# Side-chain replacements in a minibinder against a Rhodococcus alpha/beta fold hydrolase

The target is an alpha/beta fold hydrolase from Rhodococcus.

Target sequence: MRYPHRSPMLLADGSHPTMHWSTVHVDARAEMCGVLGRGTPVVFLPECGSTPWTYRHALATLARSARVYAPAIPGFAAAPGSPLEERMLADCSSWLGRFLEAAGLGPVTLVGHSFGGALAIRAAHDHPDRVTRLVLVNPVGGTRFDGVSDDGDRDGAGRLDRTARGREPTAELTRLAERRLPVSLLWSRGDRRVPRASLESLRRLLGSPPVFTVPGGHEWLLSDPEYFGNAMRTVLGGFPVEVAA

Starting binder sequence: MTRVLTLAEYRRIFERLVELGPERYTPDEFKASVRSLFPGLSEEQVQAAANFPIGRKAKSITREELIELAESR

Folding the sequences together gives this model.
């Protein structure tokens, strides 16, 4: 009876799995990973400047049908939205590969939101034996543009995202398409952060993957977690486990 | 091996911030309160405590959210 504020009342919303925290040792550091649900492994990659905790409600709905891993990626929570150079993407992808190995994960589905989509693309390219599917939610990384971001203040002349400005990941996208990696795109109609040209570029380079258009803005999964869970159930439930030849 | 904070230490920090009473913390208020309540923590540990729930894009954490966080496992 001590500490009733830890009561089942918060767990009484238990129609959804709750986030647990796990420690994974990567590069001799103890890294925190949010873990939810059971079943097929899904690794979630957030927007730069965000945290796994921020997505907890969206991840809880996803976890009704998957075992979700949401690692605290070194540097992501504090990322200033300054230019994300090729080196930074490469370092994050390398870290993610070591995370997957240390956690004993593979093959997994990667789900990436916004810049987490760019990382998901790069990680799928770099770690083909560990990543069997992508789900990209309002992703960055489909075309060169001056870094229209979800916070809007990165698309001005002096605030441009250099990764988006400097290099289109054409080779990586083409390689994923040649491999016939299963990809699904979720894109919100009201997204004012990432231009439609980015969606068009991704579709073209990835070989016309399925696109699921949803209502809302760039952060629709945070605003409407139940809709996100329903959309993801459709996306994941329509894909039997089969590797394209 | 690098030691930052254990899950138990995170939870204790969050619980103490709830007990302190504010309805909302900005990142700077959060860190200032952590320094005051836990003077033995390094700046890296203070930053880690704040970065766990509050990224650059979030402006604050509410008391209600912090209670939820303190009760997560």
């Amino acid at each position: 009876m001590r500490y009733p504020h830890r009561s089942p009342m918060l767990l009484a919303d238990g129609s959804h799995p709750t986030m647990h925290w796990s420690t994974v040792h990567v590069d001799a550091r103890a890294e925190m990973c949010g873990v939810l649900g059971r079943g097929t492994p899904v690794v979630f990659l957030p927007e730069c400047g965000s945290t796994p905790w921020t997505y907890r409600h969206a991840l809880a709905t996803l976890a009704r049908s998957a075992r979700v891993y949401a690692p605290a990626i070194p540097g992501f929570a504090a990322a200033p939205g300054s230019p994300l150079e090729e080196r930074m993407l490469a370092d994050c992808s390398s870290w993610l590969g070591r995370f997957l190995e240390a956690a004993g994960l593979g093959p997994v589905t990667l789900v990436g939101h916004s810049f987490g989509g760019a990382l998901a693309i790069r990680a799928a390219h770099d770690h083909p034996d560990r990543v069997t599917r992508l789900v990209l939610v309002n992703p960055v990384g489909g075309t060169r543009f001056d870094g229209v971001s979800d916070d809007g203040d990165r698309d001005g002349a002096g605030r441009l995202d250099r990764t988006a400005r400097g290099r289109e990941p054409t080779a990586e996208l083409t390689r994923l398409a040649e491999r016939r990696l299963p990809v699904s795109l979720l894109w919100s109609r009201g997204d004012r952060r990432v231009p439609r040209a980015s969606l068009e570029s991704l579709r073209r380079l990835l070989g016309s993957p399925p696109v699921f258009t949803v209502p809302g803005g760039h952060e629709w999964l945070l605003s409407d977690p139940e809709y996100f869970g329903n959309a993801m159930r459709t996306v994941l439930g329509g894909f039997p486990v089969e590797v394209a030849a | 091996m690098t030691r930052v904070l254990t899950l138990a230490e995170y939870r204790r920090i969050f619980e103490r911030l709830v007990e302190l009473g504010p309805e909302r913390y900005t990142p700077d208020e959060f860190k200032a309160s952590v320094r005051s309540l836990f003077p033995g923590l390094s700046e890296e540990q203070v930053q880690a405590a704040a970065n766990f729930p509050i990224g650059r894009k979030a402006k604050s954490i509410t008391r209600e959210e912090l209670i939820e966080l303190a009760e997560s496992r």

All structures and binding effects here are model predictions, and experiments might show something different.

## Round 1: R56→S + R73→F

Predicted affinity rises sharply with R56→S + R73→F. In a binder loop, S56 keeps the backbone hydrogen bonds to target G49 and A77, gives up contact with P80 and adds a hydrogen bond to the A77 backbone. At the binder's C terminus, F73 rests against target W21, where arginine made a backbone hydrogen bond. Binder L7 and Y10 also reach target T23 and M32, respectively, while binder M1 leaves target A28.

A small polar residue plausibly suits the target loop, and an aromatic ring the tryptophan, but their contributions cannot be separated. This variant becomes the parent sequence.

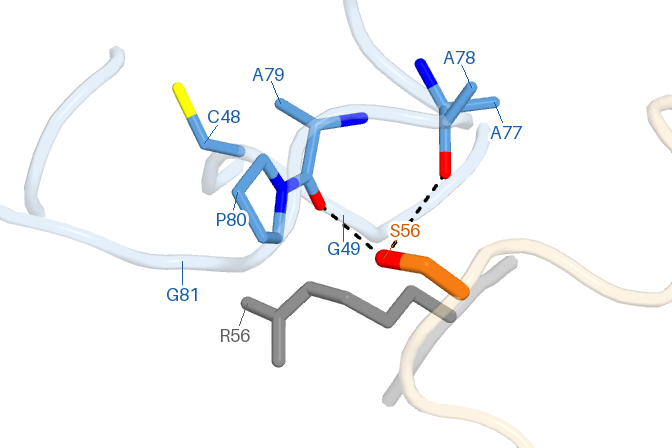
Binder R56→S near target G49 and A77 to P80, with the old side chain gray, the new one orange and target residues blue. In every panel, a dashed line is a polar contact in that particular model; the description keeps to bonds found in a majority of the models.

## Round 2: E64→I

E64→I leaves predicted affinity essentially unchanged. Neither glutamate nor isoleucine makes a lasting target contact from this spot in binder helix 4, which probably explains why the charge matters so little. The replacement is not kept.

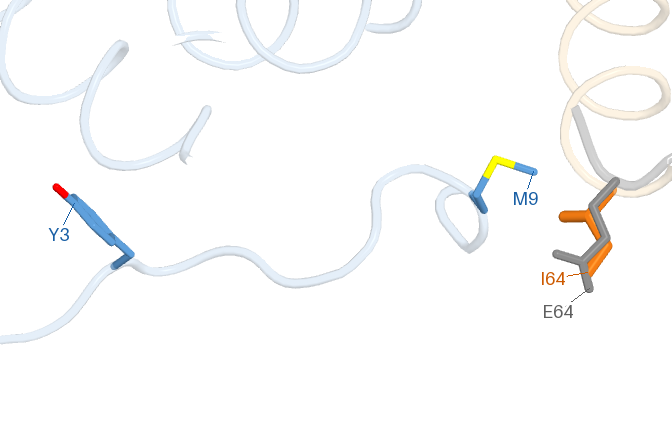
Binder E64→I, shown with target Y3 and M9.

## Round 3: L69→R + F73→M

With L69→R + F73→M, the modelled interface deteriorates severely. In the parent sequence, L69 in helix 4 lies against target W53, and F73 against target W21. The variant cannot be placed reliably, so its contacts are unknown. A charge in this hydrophobic patch is a likely problem, though losing the aromatic ring may contribute. Both replacements are dropped.

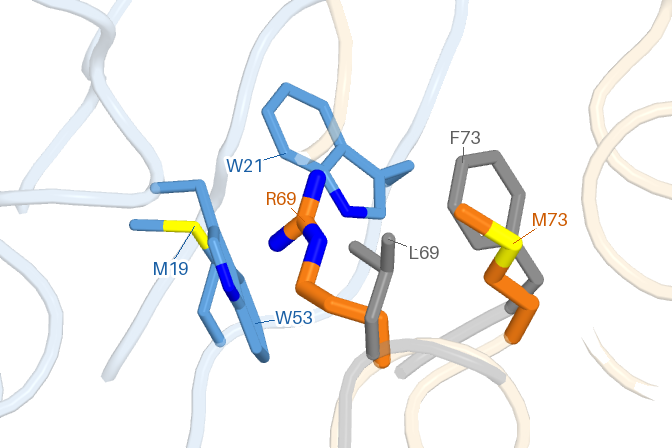
Binder L69→R + F73→M, overlaid on the parent sequence's pose beside target M19, W21 and W53.

## Round 4: S56→A + K57→L

Predicted affinity falls with S56→A + K57→L. Both binder loop positions keep their backbone-to-backbone hydrogen bonds. Alanine, however, has no hydroxyl and loses serine's additional bonds to target A77 and A79. Leucine still touches target E47 and G49 but cannot form lysine's salt bridge to E47, although it does remove a positive charge near target R193. Either polar loss could be responsible, and the parent sequence stays.

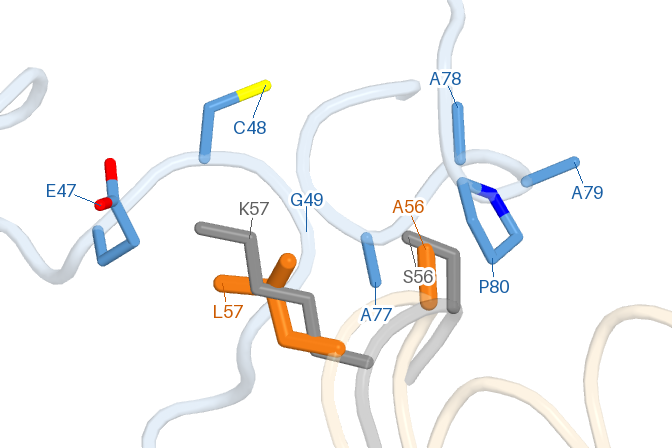
Binder S56→A + K57→L beside target E47 to G49 and A77 to P80.

## Round 5: A32→E + F73→V

The modelled interface deteriorates on making A32→E + F73→V. Position 32, in binder helix 2, has no persistent target contact either way. V73 only grazes target W21, and binder L7 loses target T23. Valine's shorter reach is the likelier cause, though an indirect effect of E32 is possible. Neither is retained.

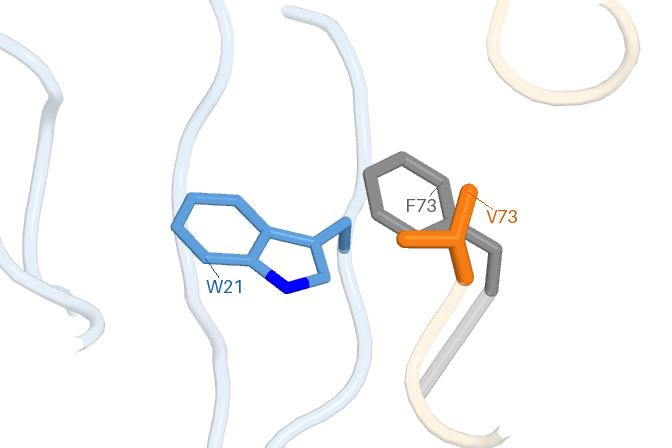
Binder F73→V next to target W21.

## Round 6: L69→E

L69→E brings a large fall in predicted affinity. Glutamate still contacts target W53 and even hydrogen-bonds to it, while neighboring binder E68 loses its bond to target H57. The new bond probably cannot repay the cost of stripping water from a carboxylate where leucine used to sit. L69 stays.

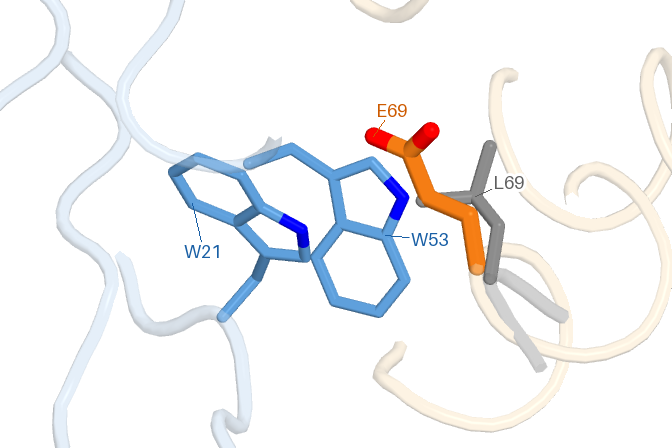
Binder L69→E with target W21 and W53.

## Round 7: L69→G

With L69→G, predicted affinity falls. Contact with target W53 nearly vanishes, and binder S56 trades a hydrogen bond to target A79 for one to G49. Glycine removes hydrophobic surface and may also loosen helix 4. It is not kept, but its milder penalty suggests that a gap here costs less than a charge.

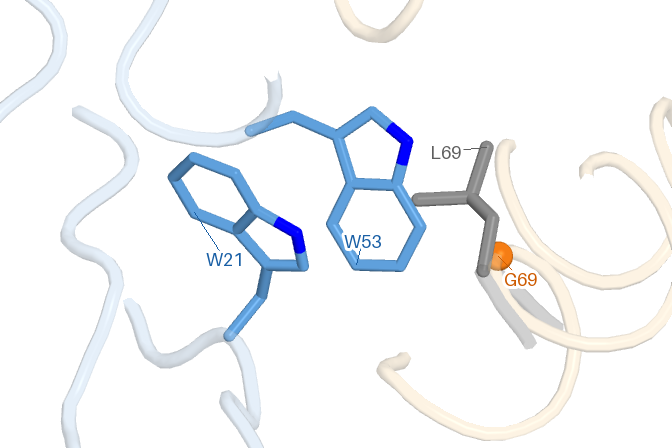
Binder L69→G beside target W21 and W53.

## Round 8: F52→W + E68→I

The pair F52→W + E68→I makes the modelled interface deteriorate greatly. In binder helix 3, W52 keeps target W21 and M32 and extends to target P52 and A72. In helix 4, I68 touches target H16 and W53 but loses glutamate's salt bridge to target R56 and hydrogen bond to H57.

The binder shifts, and its S72 exchanges contact with target W53 for M19. Excess bulk and lost polar pairing may both contribute, and the pair is discarded.

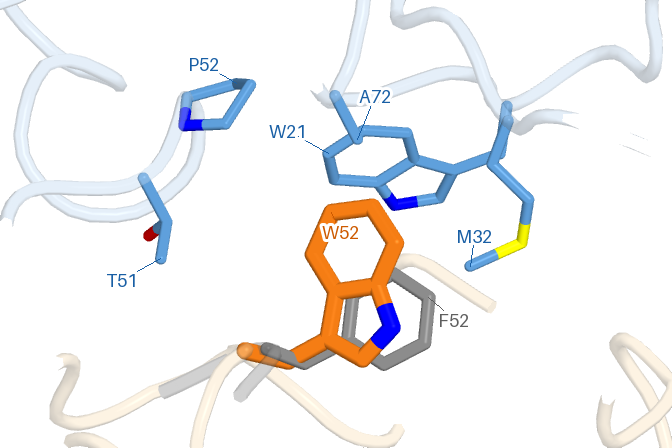
Binder F52→W among target W21, M32, T51, P52 and A72.

## Round 9: K57→I

Predicted affinity holds about level with K57→I. Isoleucine keeps the backbone hydrogen bond to target G49 and touches S50, while both the salt bridge to target E47 and the like-charge approach to R193 disappear. Those electrostatic changes may offset each other. This points toward S56→A as the cost in round 4, although leucine and isoleucine need not behave alike. The parent sequence keeps K57.

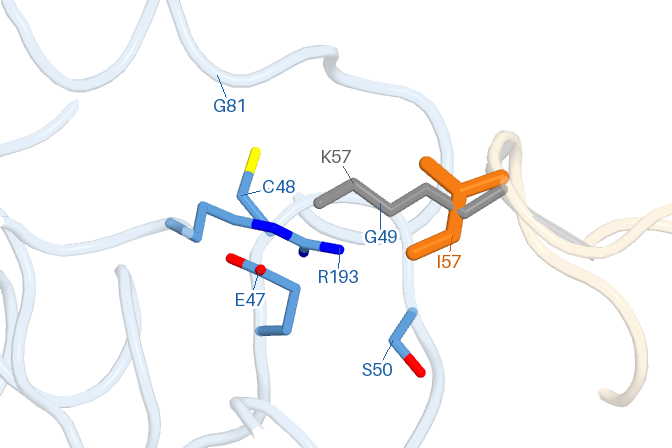
Binder K57→I near target E47, G49, S50 and R193.

## Round 10: E68→W

After E68→W, the modelled interface deteriorates. Tryptophan spreads across target H16, P17, W53, R56 and H57 and hydrogen-bonds to the P17 backbone. However, the salt bridge to target R56 and the bond to H57 are gone, and binder S72 loses target W53. Broader contact apparently cannot make up for well-matched polar partners, so E68 remains.

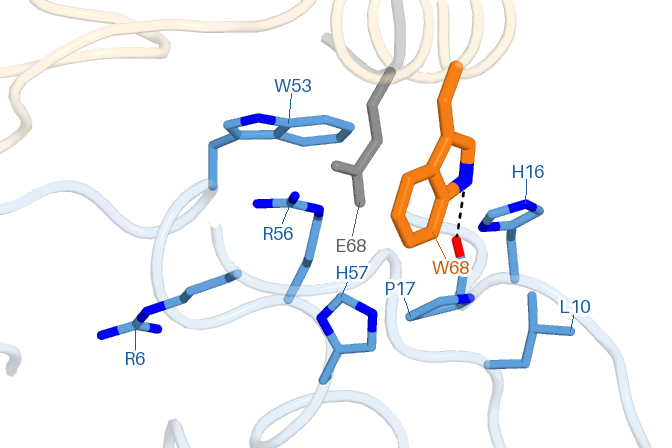
Binder E68→W with target H16, P17, W53, R56 and H57.

## Round 11: P53→V + E68→Q

Predicted affinity falls for P53→V + E68→Q. Binder P53 lightly brushes target T51, W53 and T54, whereas valine makes no steady contact. Q68 stays against target W53 but loses the polar links to target R56 and H57. Glutamine is close to glutamate in size, so charge may be what matters, though removing proline could also loosen the binder loop. Neither replacement carries forward.

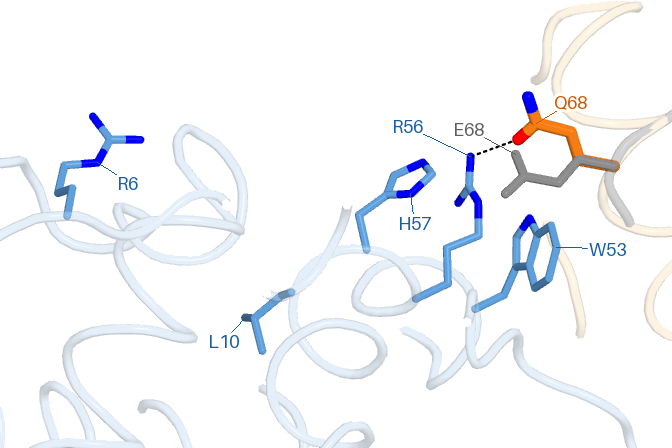
Binder E68→Q near target W53, R56 and H57.

## Round 12: F52→Y

F52→Y causes the modelled interface to deteriorate. Tyrosine preserves the contacts with target W21 and M32 and the backbone hydrogen bond to T51. The losses lie elsewhere: binder S56 lets go of target A78 and A79, and binder E68 of target H57. The added hydroxyl may fit this hydrophobic site poorly and nudge the binder, but the local contacts show no clear cause. Tyrosine is not adopted.

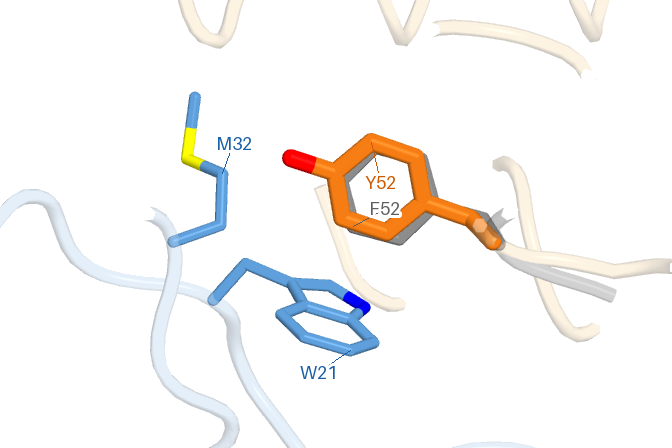
Binder F52→Y against target W21 and M32.

## Round 13: I54→K

I54→K makes no appreciable difference to predicted affinity. Isoleucine in this binder loop only skims target T51, and lysine is similarly loose near target G49, S50, T51 and T54. Binder P53 and S56 gain hydrogen bonds to target T51 and A78, while binder K57 loses its backbone bond to G49, perhaps an even trade. The parent sequence is unchanged.

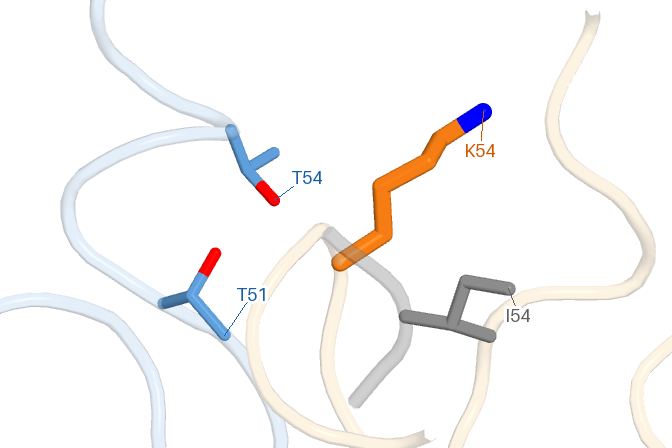
Binder I54→K beside target T51 and T54.

## Round 14: V4→P

The modelled interface improves with V4→P. In the binder's N-terminal loop, valine contacts target A30, while proline sits against R29 on the same strand. Proline restricts the backbone and may hold this loop in a suitable shape, since the contact swap alone explains little. P4 joins the parent sequence.

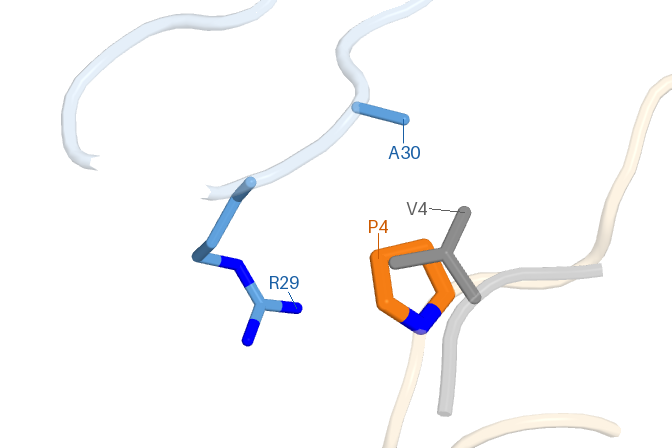
Binder V4→P alongside target R29 and A30.

## Round 15: P4→I + E71→R

With P4→I + E71→R, predicted affinity falls. Isoleucine makes only glancing contact with target R29 and A30. Position 71, in binder helix 4, remains peripheral, near target M1 and R2 before and H20 afterward. Losing proline's fit would agree with round 14, but the arginine cannot be ruled out. Both are set aside.

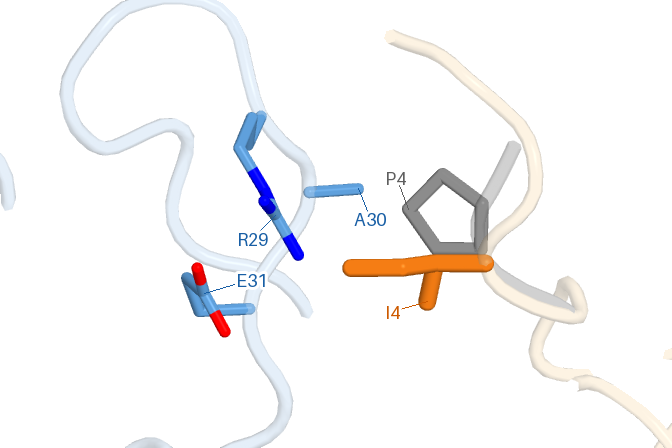
Binder P4→I near target R29, A30 and E31.

## Round 16: L69→Y

Predicted affinity falls steeply with L69→Y. Tyrosine reaches target W21 as well as W53, and binder S56 and S72 gain hydrogen bonds to target G49 and W21, while binder L7 loses target T23. These contacts do not explain so large a penalty. The ring may be too bulky or its hydroxyl too polar for the site, and leucine stays.

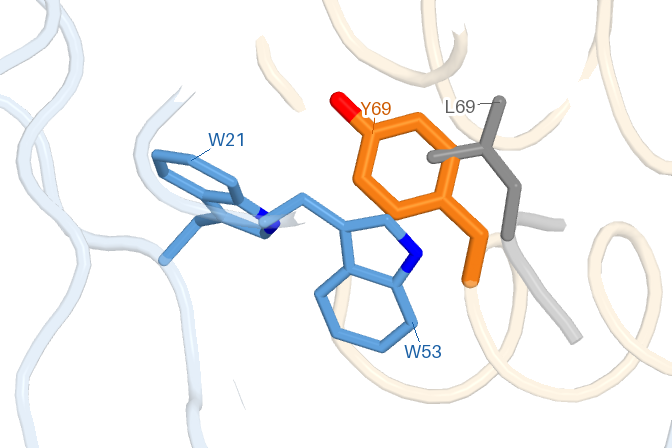
Binder L69→Y with target W21 and W53.

## Round 17: F52→L + L69→I

The modelled interface is about as good with F52→L + L69→I as without. L52 still meets target W21 and M32, with a backbone hydrogen bond to T51, and I69 still meets target W53. Binder L7, N51 and S72 add interactions with target S22, A77 and W21, respectively. Aliphatic side chains seem acceptable at both positions, although opposing effects could be cancelling. The pair is not carried forward.

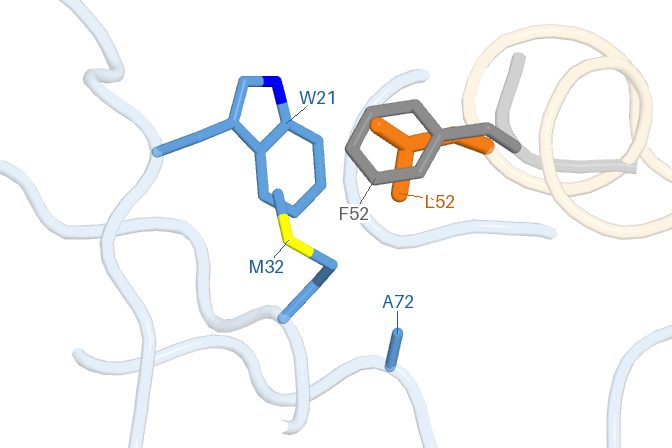
Binder F52→L among target W21, M32 and A72.

## Round 18: T2→S + F52→L

Predicted affinity rises with T2→S + F52→L. In the N-terminal loop, threonine hardly reaches target R29, whereas S2 makes a backbone hydrogen bond to it and binder M1 settles against it too. L52 maintains the contacts with target W21 and M32, and binder L7 and N51 again gain target S22 and A77.

The difference from round 17 could reflect a benefit from S2, a cost from I69, or both. Both replacements enter the parent sequence.

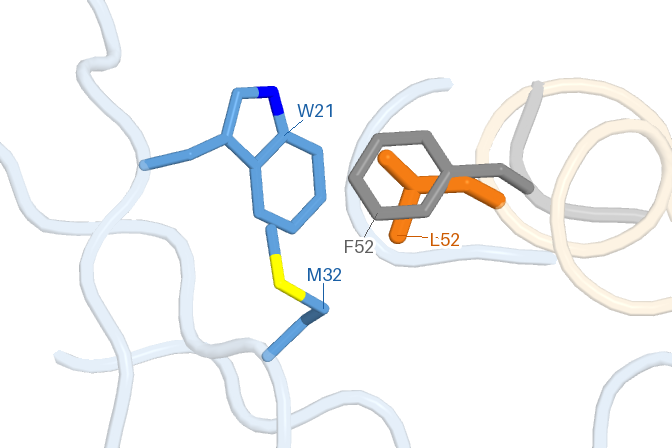
Binder F52→L beside target W21 and M32.

## The resulting design and what the target favors

The best design overall comes from round 18 and carries T2→S + V4→P + F52→L + R56→S + R73→F. Its predicted affinity is far above that of the start, and its interface is modelled with confidence.

Final binder sequence: MSRPLTLAEYRRIFERLVELGPERYTPDEFKASVRSLFPGLSEEQVQAAANLPIGSKAKSITREELIELAESF

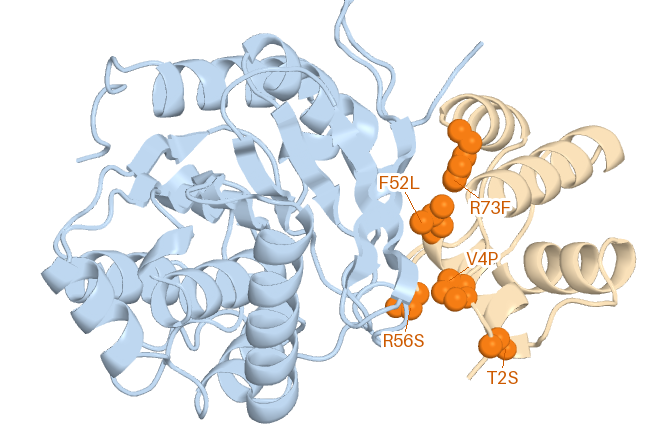
The final complex, with the target pale blue, the binder pale orange and side chains that differ from the start as orange spheres.

The predictions favor hydrophobic cover over target W21, M32 and W53, supplied by binder L7, Y10, L52, L69 and F73. Position 69 is especially sensitive and prefers a medium aliphatic side chain. Position 52 accepts leucine or phenylalanine, and the best variants have an aromatic ring at 73, though that position is never changed alone.

Around this patch, the predictions favor specific polar partners: glutamate at binder 68 for target R56 and H57, and serine at binder 56 for the target backbone at A77 and A79. Proline at binder 4, possibly helped by S2, suits the target strand at R29. Binder positions 54, 57 and 64 tolerate the single replacements tried.

On this evidence, the things to avoid are charge, glycine or tyrosine at 69, tyrosine and probably tryptophan at 52, and loss of the carboxylate at 68. At these positions, a larger side chain can touch more of the target and still lower predicted affinity.